Biochemist: The target is a DUF2693 domain-containing protein from Cytophagales.

Target sequence: MNKLTNQDRSQVFSTAWSVLPDCTNFAEALRKAWASYKLRKAMNEGIVAFVYRKKDGSFRPAAGTLQLDLLHTDYTPKSEREPQLSVLTYFDAQRMDWRSCKVANLLLAA

Starting antibody Fv: VH: EVKLVESGPELKKPGETVKISCKASGFTFTDYYMNWVKQAPGKGLKWMGWIEAITGKPTYADDFKGRFAFSLETSASTAYLQINNLKNEDTATYFCARQDNPFTYLDYWGQGTTLTVSS VL: DIVMTQAPATLSVTPGDRVSLSCRASQSVGALLYWYQQKSHESPRLLLKYAKKPESGIPSRFSGSGSGSDFTLTINSVEPEDVGMYYCQNSRETPLTFGGGTKLEIK

In silico complex, binder last:
Amino acid sequence: MNKLTNQDRSQVFSTAWSVLPDCTNFAEALRKAWASYKLRKAMNEGIVAFVYRKKDGSFRPAAGTLQLDLLHTDYTPKSEREPQLSVLTYFDAQRMDWRSCKVANLLLAA
Amino acid sequence: EVKLVESGPELKKPGETVKISCKASGFTFTDYYMNWVKQAPGKGLKWMGWIEAITGKPTYADDFKGRFAFSLETSASTAYLQINNLKNEDTATYFCARQDNPFTYLDYWGQGTTLTVSS
Amino acid sequence: DIVMTQAPATLSVTPGDRVSLSCRASQSVGALLYWYQQKSHESPRLLLKYAKKPESGIPSRFSGSGSGSDFTLTINSVEPEDVGMYYCQNSRETPLTFGGGTKLEIK
Repeated sequence: MNKLTNQDRSQVFSTAWSVLPDCTNFAEALRKAWASYKLRKAMNEGIVAFVYRKKDGSFRPAAGTLQLDLLHTDYTPKSEREPQLSVLTYFDAQRMDWRSCKVANLLLAA
Repeated sequence: EVKLVESGPELKKPGETVKISCKASGFTFTDYYMNWVKQAPGKGLKWMGWIEAITGKPTYADDFKGRFAFSLETSASTAYLQINNLKNEDTATYFCARQDNPFTYLDYWGQGTTLTVSS
Repeated sequence: DIVMTQAPATLSVTPGDRVSLSCRASQSVGALLYWYQQKSHESPRLLLKYAKKPESGIPSRFSGSGSGSDFTLTINSVEPEDVGMYYCQNSRETPLTFGGGTKLEIK
């Protein structure tokens, strides 16, 4: 549980700075950054449920994972030249393909 | 050890009300969705809906919007299914089942509560 | 609603037979498909997660294949204890839906 490293904290702050242009303030950016960190960590262990706002303003409930062994698939990310901290990339268990969303667009649990 | 223990068999008449309990142990109750599944005699499994243990928010399948109500007693780690204005077609076994999140499986099931509704 | 269709309705087999149970979804469910076994007078028991991954304690003779809309549960060498009902179930969206089931019997 309390397994946070200084490297983990540094990555979260870097993510917050990266998403800040899409957020109202740094506090919101930091909350989104923490949410994305927790999602990525959980996705390495299973399929995780989360919700994000799409570009058309609608909400998408997503089933995402980073552990492809669960799905017996060898799909790789199709085209992104460099991963970005401001983007959550995941394998979509509903679509059976890689998808991504902006970290700023994550819907936070209450 | 994860366990779901349901209340005992019920014999009821049409028009009555029944309340079935499902007591959970061996896990953090509020981390899960509690599902209810109906199985009429000789028939398959039918999902009735779930209740999110942390919020108490129920979701019902269309056929179970109305006379059916899900509730919780969080301090007792217990989920409830109430059926009002009982009908003969409510005769079935009712299972509770645990689910981690909306996209996962039902990994632990109660033993089932048999309900008989007859005149 | 996503309709789950299982075939055949009944399989009558001899111990040792290799059998396959079909499950088809009316629209794609990706990998969000689960298999359950229900023996007479018992609760359902989770067999396979994500179409293919056995739950802990499930004998190796049970395996799954498929993704999207066509799925198969295979029992490599049927044993007498495998008698019962087998259900597939989707969790892609609400309502969660089960197939009608396949009854496995021993001759």

Structural biologist: All structures and binding effects here are predicted by computation rather than measured.

Biochemist: What does L:A31S do, numbering sequentially along each chain?

Structural biologist: It ranks lower than the starting design. I use H: and L: for the heavy and light chains, and no prefix for the target. L:Ala31, in CDR-L1, forms a backbone-to-backbone hydrogen bond with Ala93. Serine could keep that bond in principle, so its hydroxyl may be unwelcome here, but the variant has no reliable pose to inspect.

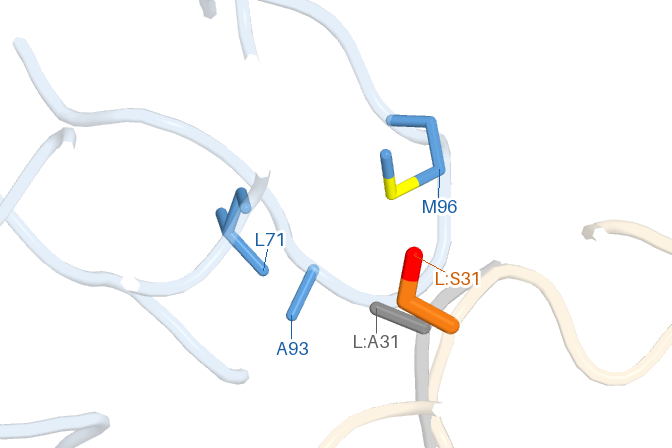
L:A31S near Leu71, Ala93 and Met96, with the old side chain gray, the new one orange and target residues blue. In every panel, a dashed line is a polar contact in that particular model; the text goes by what most predictions agree on, which may be fewer bonds.

Biochemist: And H:N101F, in CDR-H3?

Structural biologist: This replacement is predicted to impair binding. H:Asn101 hydrogen-bonds to the backbone of Ile47 and rests against Ala49. The pose becomes uncertain with phenylalanine, perhaps because its side chain cannot supply that bond.

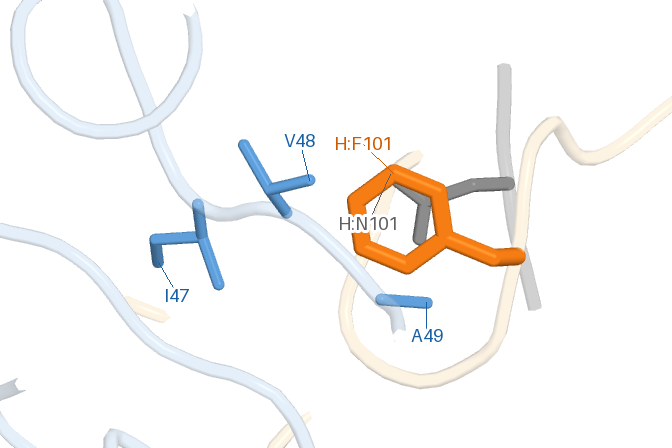
H:N101F beside Ile47, Val48 and Ala49.

Biochemist: How does L:V29F fare?

Structural biologist: It ranks lower. L:Val29 only grazes Ala93, so contacts explain little. A bulky ring might disturb the shape of CDR-L1, though no dependable pose emerges to show it.

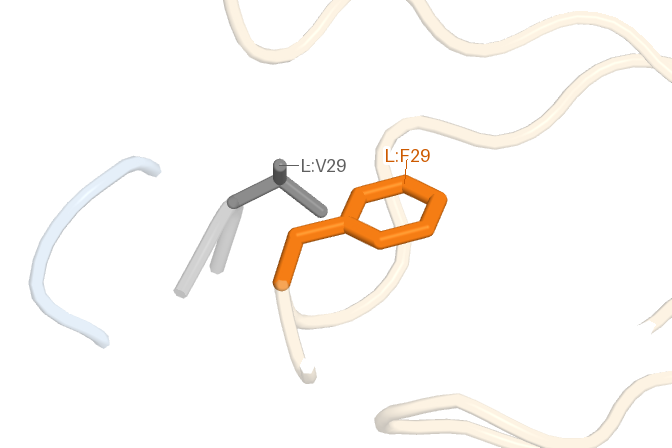
L:V29F, with no target residue close enough to draw.

Biochemist: What about L:Y50F, in CDR-L2?

Structural biologist: Predicted binding weakens. L:Tyr50 lies against Ile47, Leu70 and Leu71, a hydrophobic patch that ought to suit phenylalanine too. The variant cannot be placed with confidence, and those contacts do not explain why removing the hydroxyl matters.

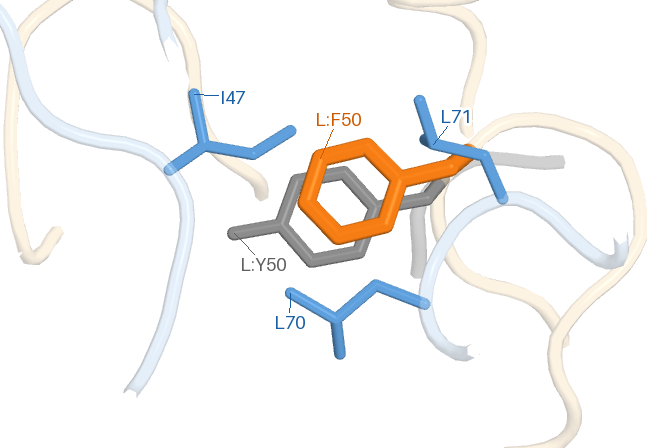
L:Y50F with Ile47, Leu70 and Leu71.

Biochemist: Suppose we combine H:P102Q+L:S28D+L:Y50N?

Structural biologist: The combination ranks lower, and its placement is unclear. H:Pro102 only brushes Ala49, as L:Ser28 does Gln94. Putting a small polar residue against the hydrophobic neighbors of L:Tyr50 could be costly, but so could freeing the proline's backbone or adding a charge.

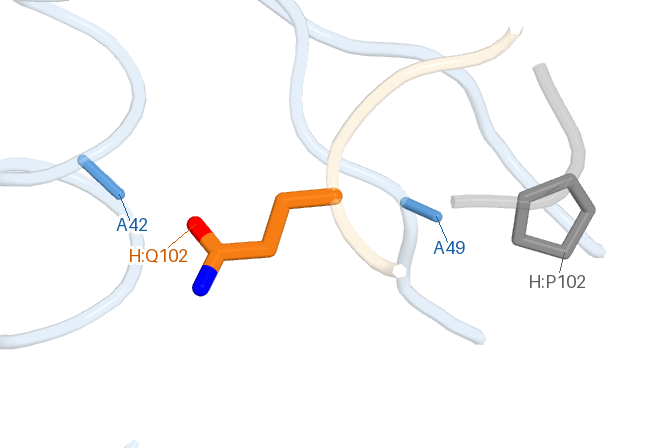
H:P102Q near Ala42 and Ala49, with the variant laid onto the earlier design's pose.

Biochemist: What happens with L:L32F?

Structural biologist: It is predicted to impair binding, so the starting design remains the best so far. L:Leu32 sits against Ala93 and Gln94. A rigid ring may fit there less well than a branched chain, although the variant's pose is too uncertain to confirm that.

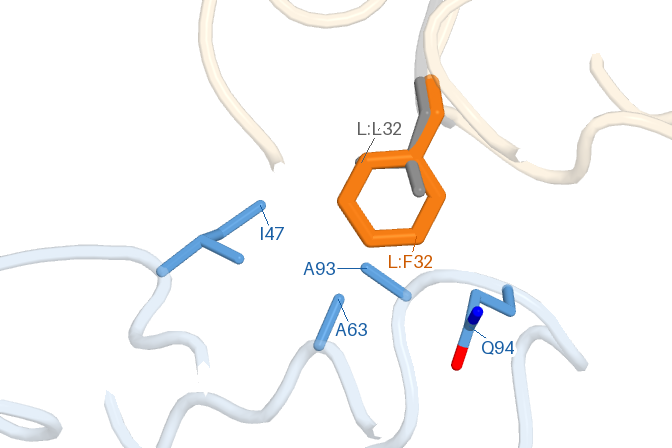
L:L32F among Ile47, Ala63, Ala93 and Gln94, superposed on the earlier design's pose.

Biochemist: And L:R92S, in CDR-L3?

Structural biologist: This one ranks higher and becomes the best design so far. L:Arg92 hardly reaches Gln94, whereas L:Ser92 hydrogen-bonds to it through its own backbone. Removing a long, charged side chain may let the loop settle against the target.

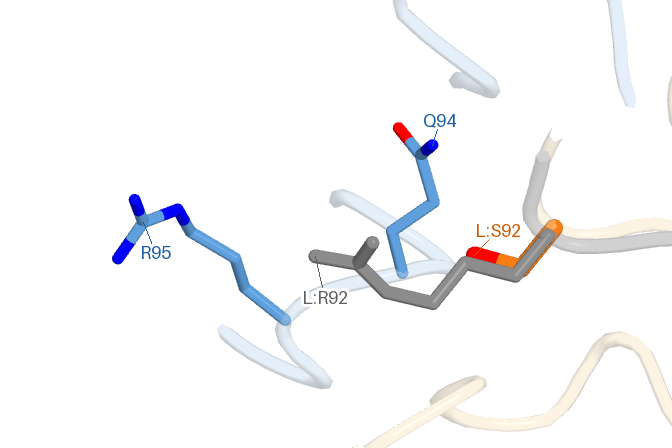
L:R92S beside Gln94 and Arg95.

Biochemist: With that serine in place, what does H:F103L+L:G30L+L:K52R do?

Structural biologist: It ranks far lower, without a trustworthy pose. H:Phe103 spans Ala49, Pro61, Ala62, Ala63 and Gln94. In the best design so far, L:Gly30 makes a backbone-to-backbone hydrogen bond with Gln94, and L:Lys52 leans on His72. Shrinking the phenylalanine may cost packing, and replacing glycine may strain its loop, but the effects cannot be separated.

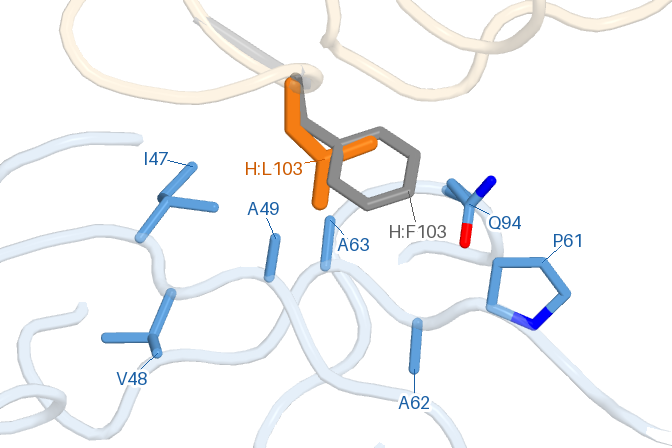
H:F103L, overlaid on the earlier design's pose, with Ile47, Ala49, Pro61, Ala62, Ala63 and Gln94 among its neighbors.

Biochemist: How about L:Y50W?

Structural biologist: It ranks about the same and is not kept. The pose shifts, and tryptophan retains Ile47 while exchanging Leu70 and Leu71 for Ala63. L:Ser92 gains a hydrogen bond to Gln94, but H:Phe103 leaves Ala49, L:Lys52 leaves His72 and L:Lys53 leaves Leu70. The gains and losses appear to cancel.

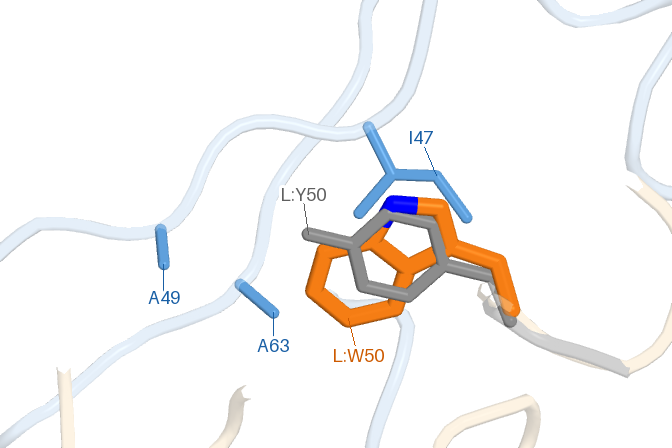
L:Y50W with Ile47, Ala49 and Ala63, the old binder laid onto the new pose.

Biochemist: What comes of H:F103W+L:S28R+L:G30M?

Structural biologist: Predicted binding falls sharply, and no convincing pose is found. Tryptophan might crowd the surface that H:Phe103 covers, while methionine could disturb the backbone bond between L:Gly30 and Gln94. L:Ser28 has only a glancing contact to lose, though arginine adds bulk and charge. No single replacement can be blamed.

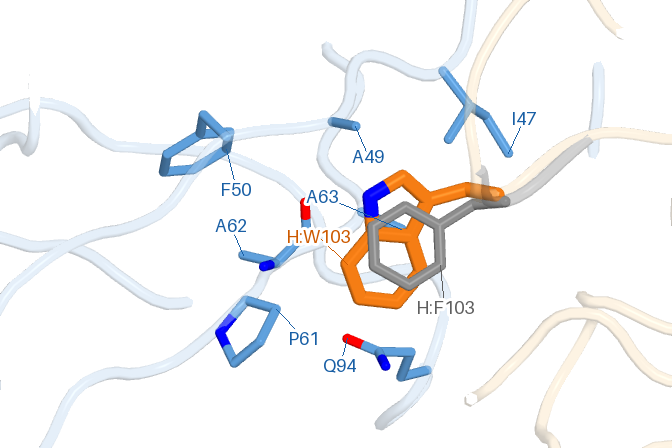
H:F103W, placed on the earlier design's pose, near Ile47, Ala49, Phe50, Pro61, Ala62, Ala63 and Gln94.

Biochemist: And H:N101D+H:F103Y+L:Y50M?

Structural biologist: That variant ranks much lower, with its position on the target unresolved. Aspartate cannot donate a hydrogen bond as H:Asn101 can, which may matter at the Ile47 backbone. Tyrosine brings a hydroxyl to a largely nonpolar surface, and methionine changes the shape presented to Ile47, Leu70 and Leu71. Any of these could contribute.

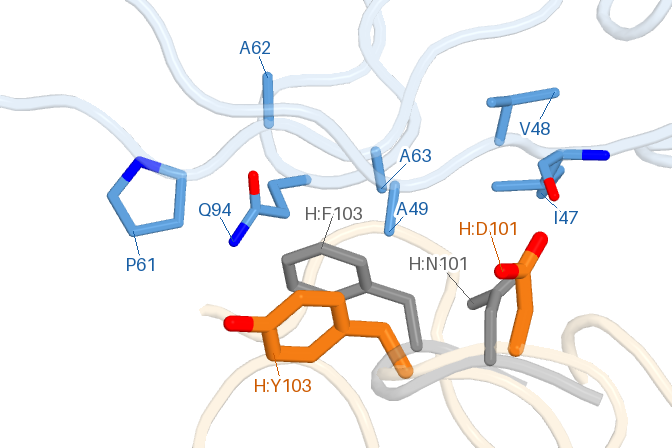
H:F103Y+H:N101D, set on the earlier design's pose, with Ile47, Val48, Ala49, Pro61, Ala62, Ala63 and Gln94.

Biochemist: What does L:Y50P do?

Structural biologist: It is predicted to improve binding and joins L:R92S in the best design so far. Of the tyrosine's partners, proline keeps only Leu70. The pose moves, separating H:Phe103 from Pro61, L:Lys52 from His72 and L:Lys53 from Leu70. These losses do not explain the gain; proline might shape CDR-L2 favorably or make room for the new orientation.

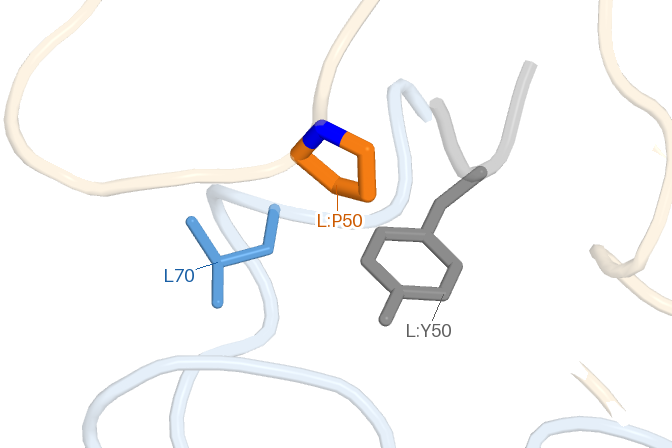
L:Y50P beside Leu70, with the old binder superposed on the new pose.

Biochemist: How does H:F103L do alone on that design?

Structural biologist: It ranks lower. Leucine keeps Ala62, Ala63 and Gln94 but loses Ala49. H:Asn101 also loses its bond to the Ile47 backbone, L:Ala31 parts from Leu71, and L:Leu32 trades Ile47 for Ala63. L:Pro50 now meets Ile47, and L:Lys52 gains a backbone-to-backbone bond with Glu45, but these apparently do not compensate in this setting.

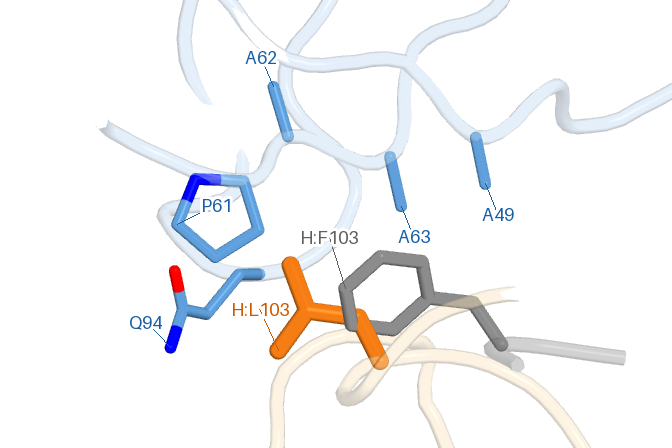
H:F103L with Ala49, Pro61, Ala62, Ala63 and Gln94.

Biochemist: What about H:F103L+L:A31L+L:P50W?

Structural biologist: Together they rank higher, and all three are carried forward. In a shifted pose, H:Leu103 rests on Pro61 and Ala62, giving up Ala49, Ala63 and Gln94. L:Leu31 keeps the alanine's Met96 contact and backbone bond with Ala93, loses Leu71, and adds packing against Ile47 and Ala93. L:Trp50 covers Ile47 and Ala63 instead of Leu70.

Meanwhile, H:Asn101 moves its hydrogen bond from the backbone of Ile47 to that of Phe50, H:Pro102 meets Pro61, and L:Leu32 leaves Ile47. Since H:F103L alone ranks lower, the gain seems to need one or both light-chain replacements. Their larger side chains may cover hydrophobic surface that complements the smaller leucine.

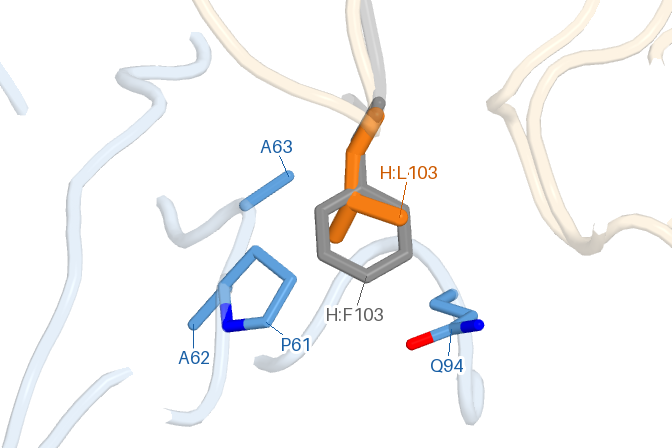
H:F103L near Pro61, Ala62, Ala63 and Gln94, with the old binder overlaid on the new pose.

Biochemist: And H:N101S+L:G30D+L:S92D?

Structural biologist: These are predicted to impair binding greatly, and the pose is no longer reliable. Serine may be too short to reach the Phe50 backbone as H:Asn101 does. L:Gly30 now lightly touches Ala93, Gln94 and Met96, and L:Ser92 bonds to Gln94 through its backbone, so the aspartates could bring poorly solvated charges into that area. Their separate effects are unknown.

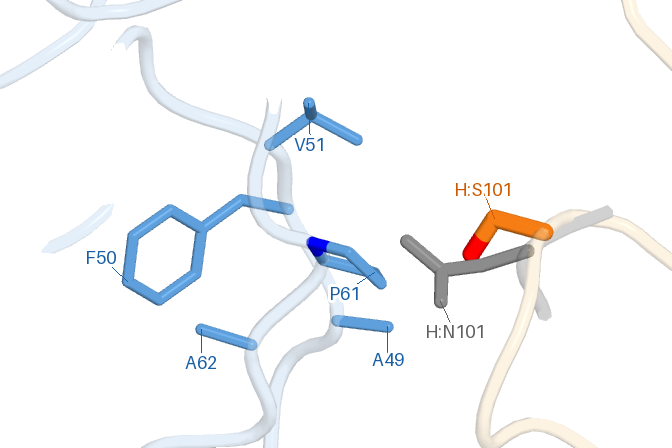
H:N101S, laid onto the earlier design's pose, with Ala49, Phe50, Val51, Pro61 and Ala62.

Biochemist: Which design is best overall?

Structural biologist: The one carrying H:F103L+L:A31L+L:Y50W+L:R92S relative to the start. It ranks far higher than the starting design, and its interface is predicted with confidence.

Its sequence is: VH: EVKLVESGPELKKPGETVKISCKASGFTFTDYYMNWVKQAPGKGLKWMGWIEAITGKPTYADDFKGRFAFSLETSASTAYLQINNLKNEDTATYFCARQDNPLTYLDYWGQGTTLTVSS VL: DIVMTQAPATLSVTPGDRVSLSCRASQSVGLLLYWYQQKSHESPRLLLKWAKKPESGIPSRFSGSGSGSDFTLTINSVEPEDVGMYYCQNSSETPLTFGGGTKLEIK

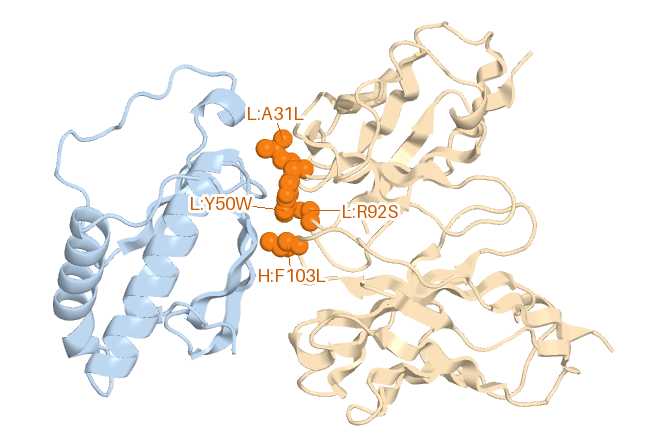
The whole final complex, with the target pale blue, the binder pale orange and side chains that differ from the start as orange spheres.

Biochemist: So what does this target want from a binder?

Structural biologist: The predictions favor hydrophobic packing, anchored by hydrogen bonds that often involve backbone. In CDR-H3, they favor H:Asn101 lying on Ala49 and bonding to the Phe50 backbone, with H:Pro102 on Pro61 and a nonpolar residue at H:103 on Pro61 and Ala62.

In the light chain, they favor L:Leu31 against Ile47, Ala93 and Met96, L:Leu32 against Ala93 and Gln94, and L:Trp50 over Ile47 and Ala63. L:Lys52 hydrogen-bonds to His72, and a small serine at L:92 bonds to Gln94 through its backbone. H:Leu103, L:Leu31 and L:Trp50 are best treated as a set: alone, H:Leu103 ranks lower than phenylalanine, and L:Trp50 only matches tyrosine. Proline is another favorable option at L:50 alongside H:Phe103.

The predictions argue against serine at L:31 and phenylalanine at H:101, L:29, L:32 or L:50. Replacing L:Gly30 or introducing aspartate at the interface also looks risky, though that evidence comes only from combined replacements.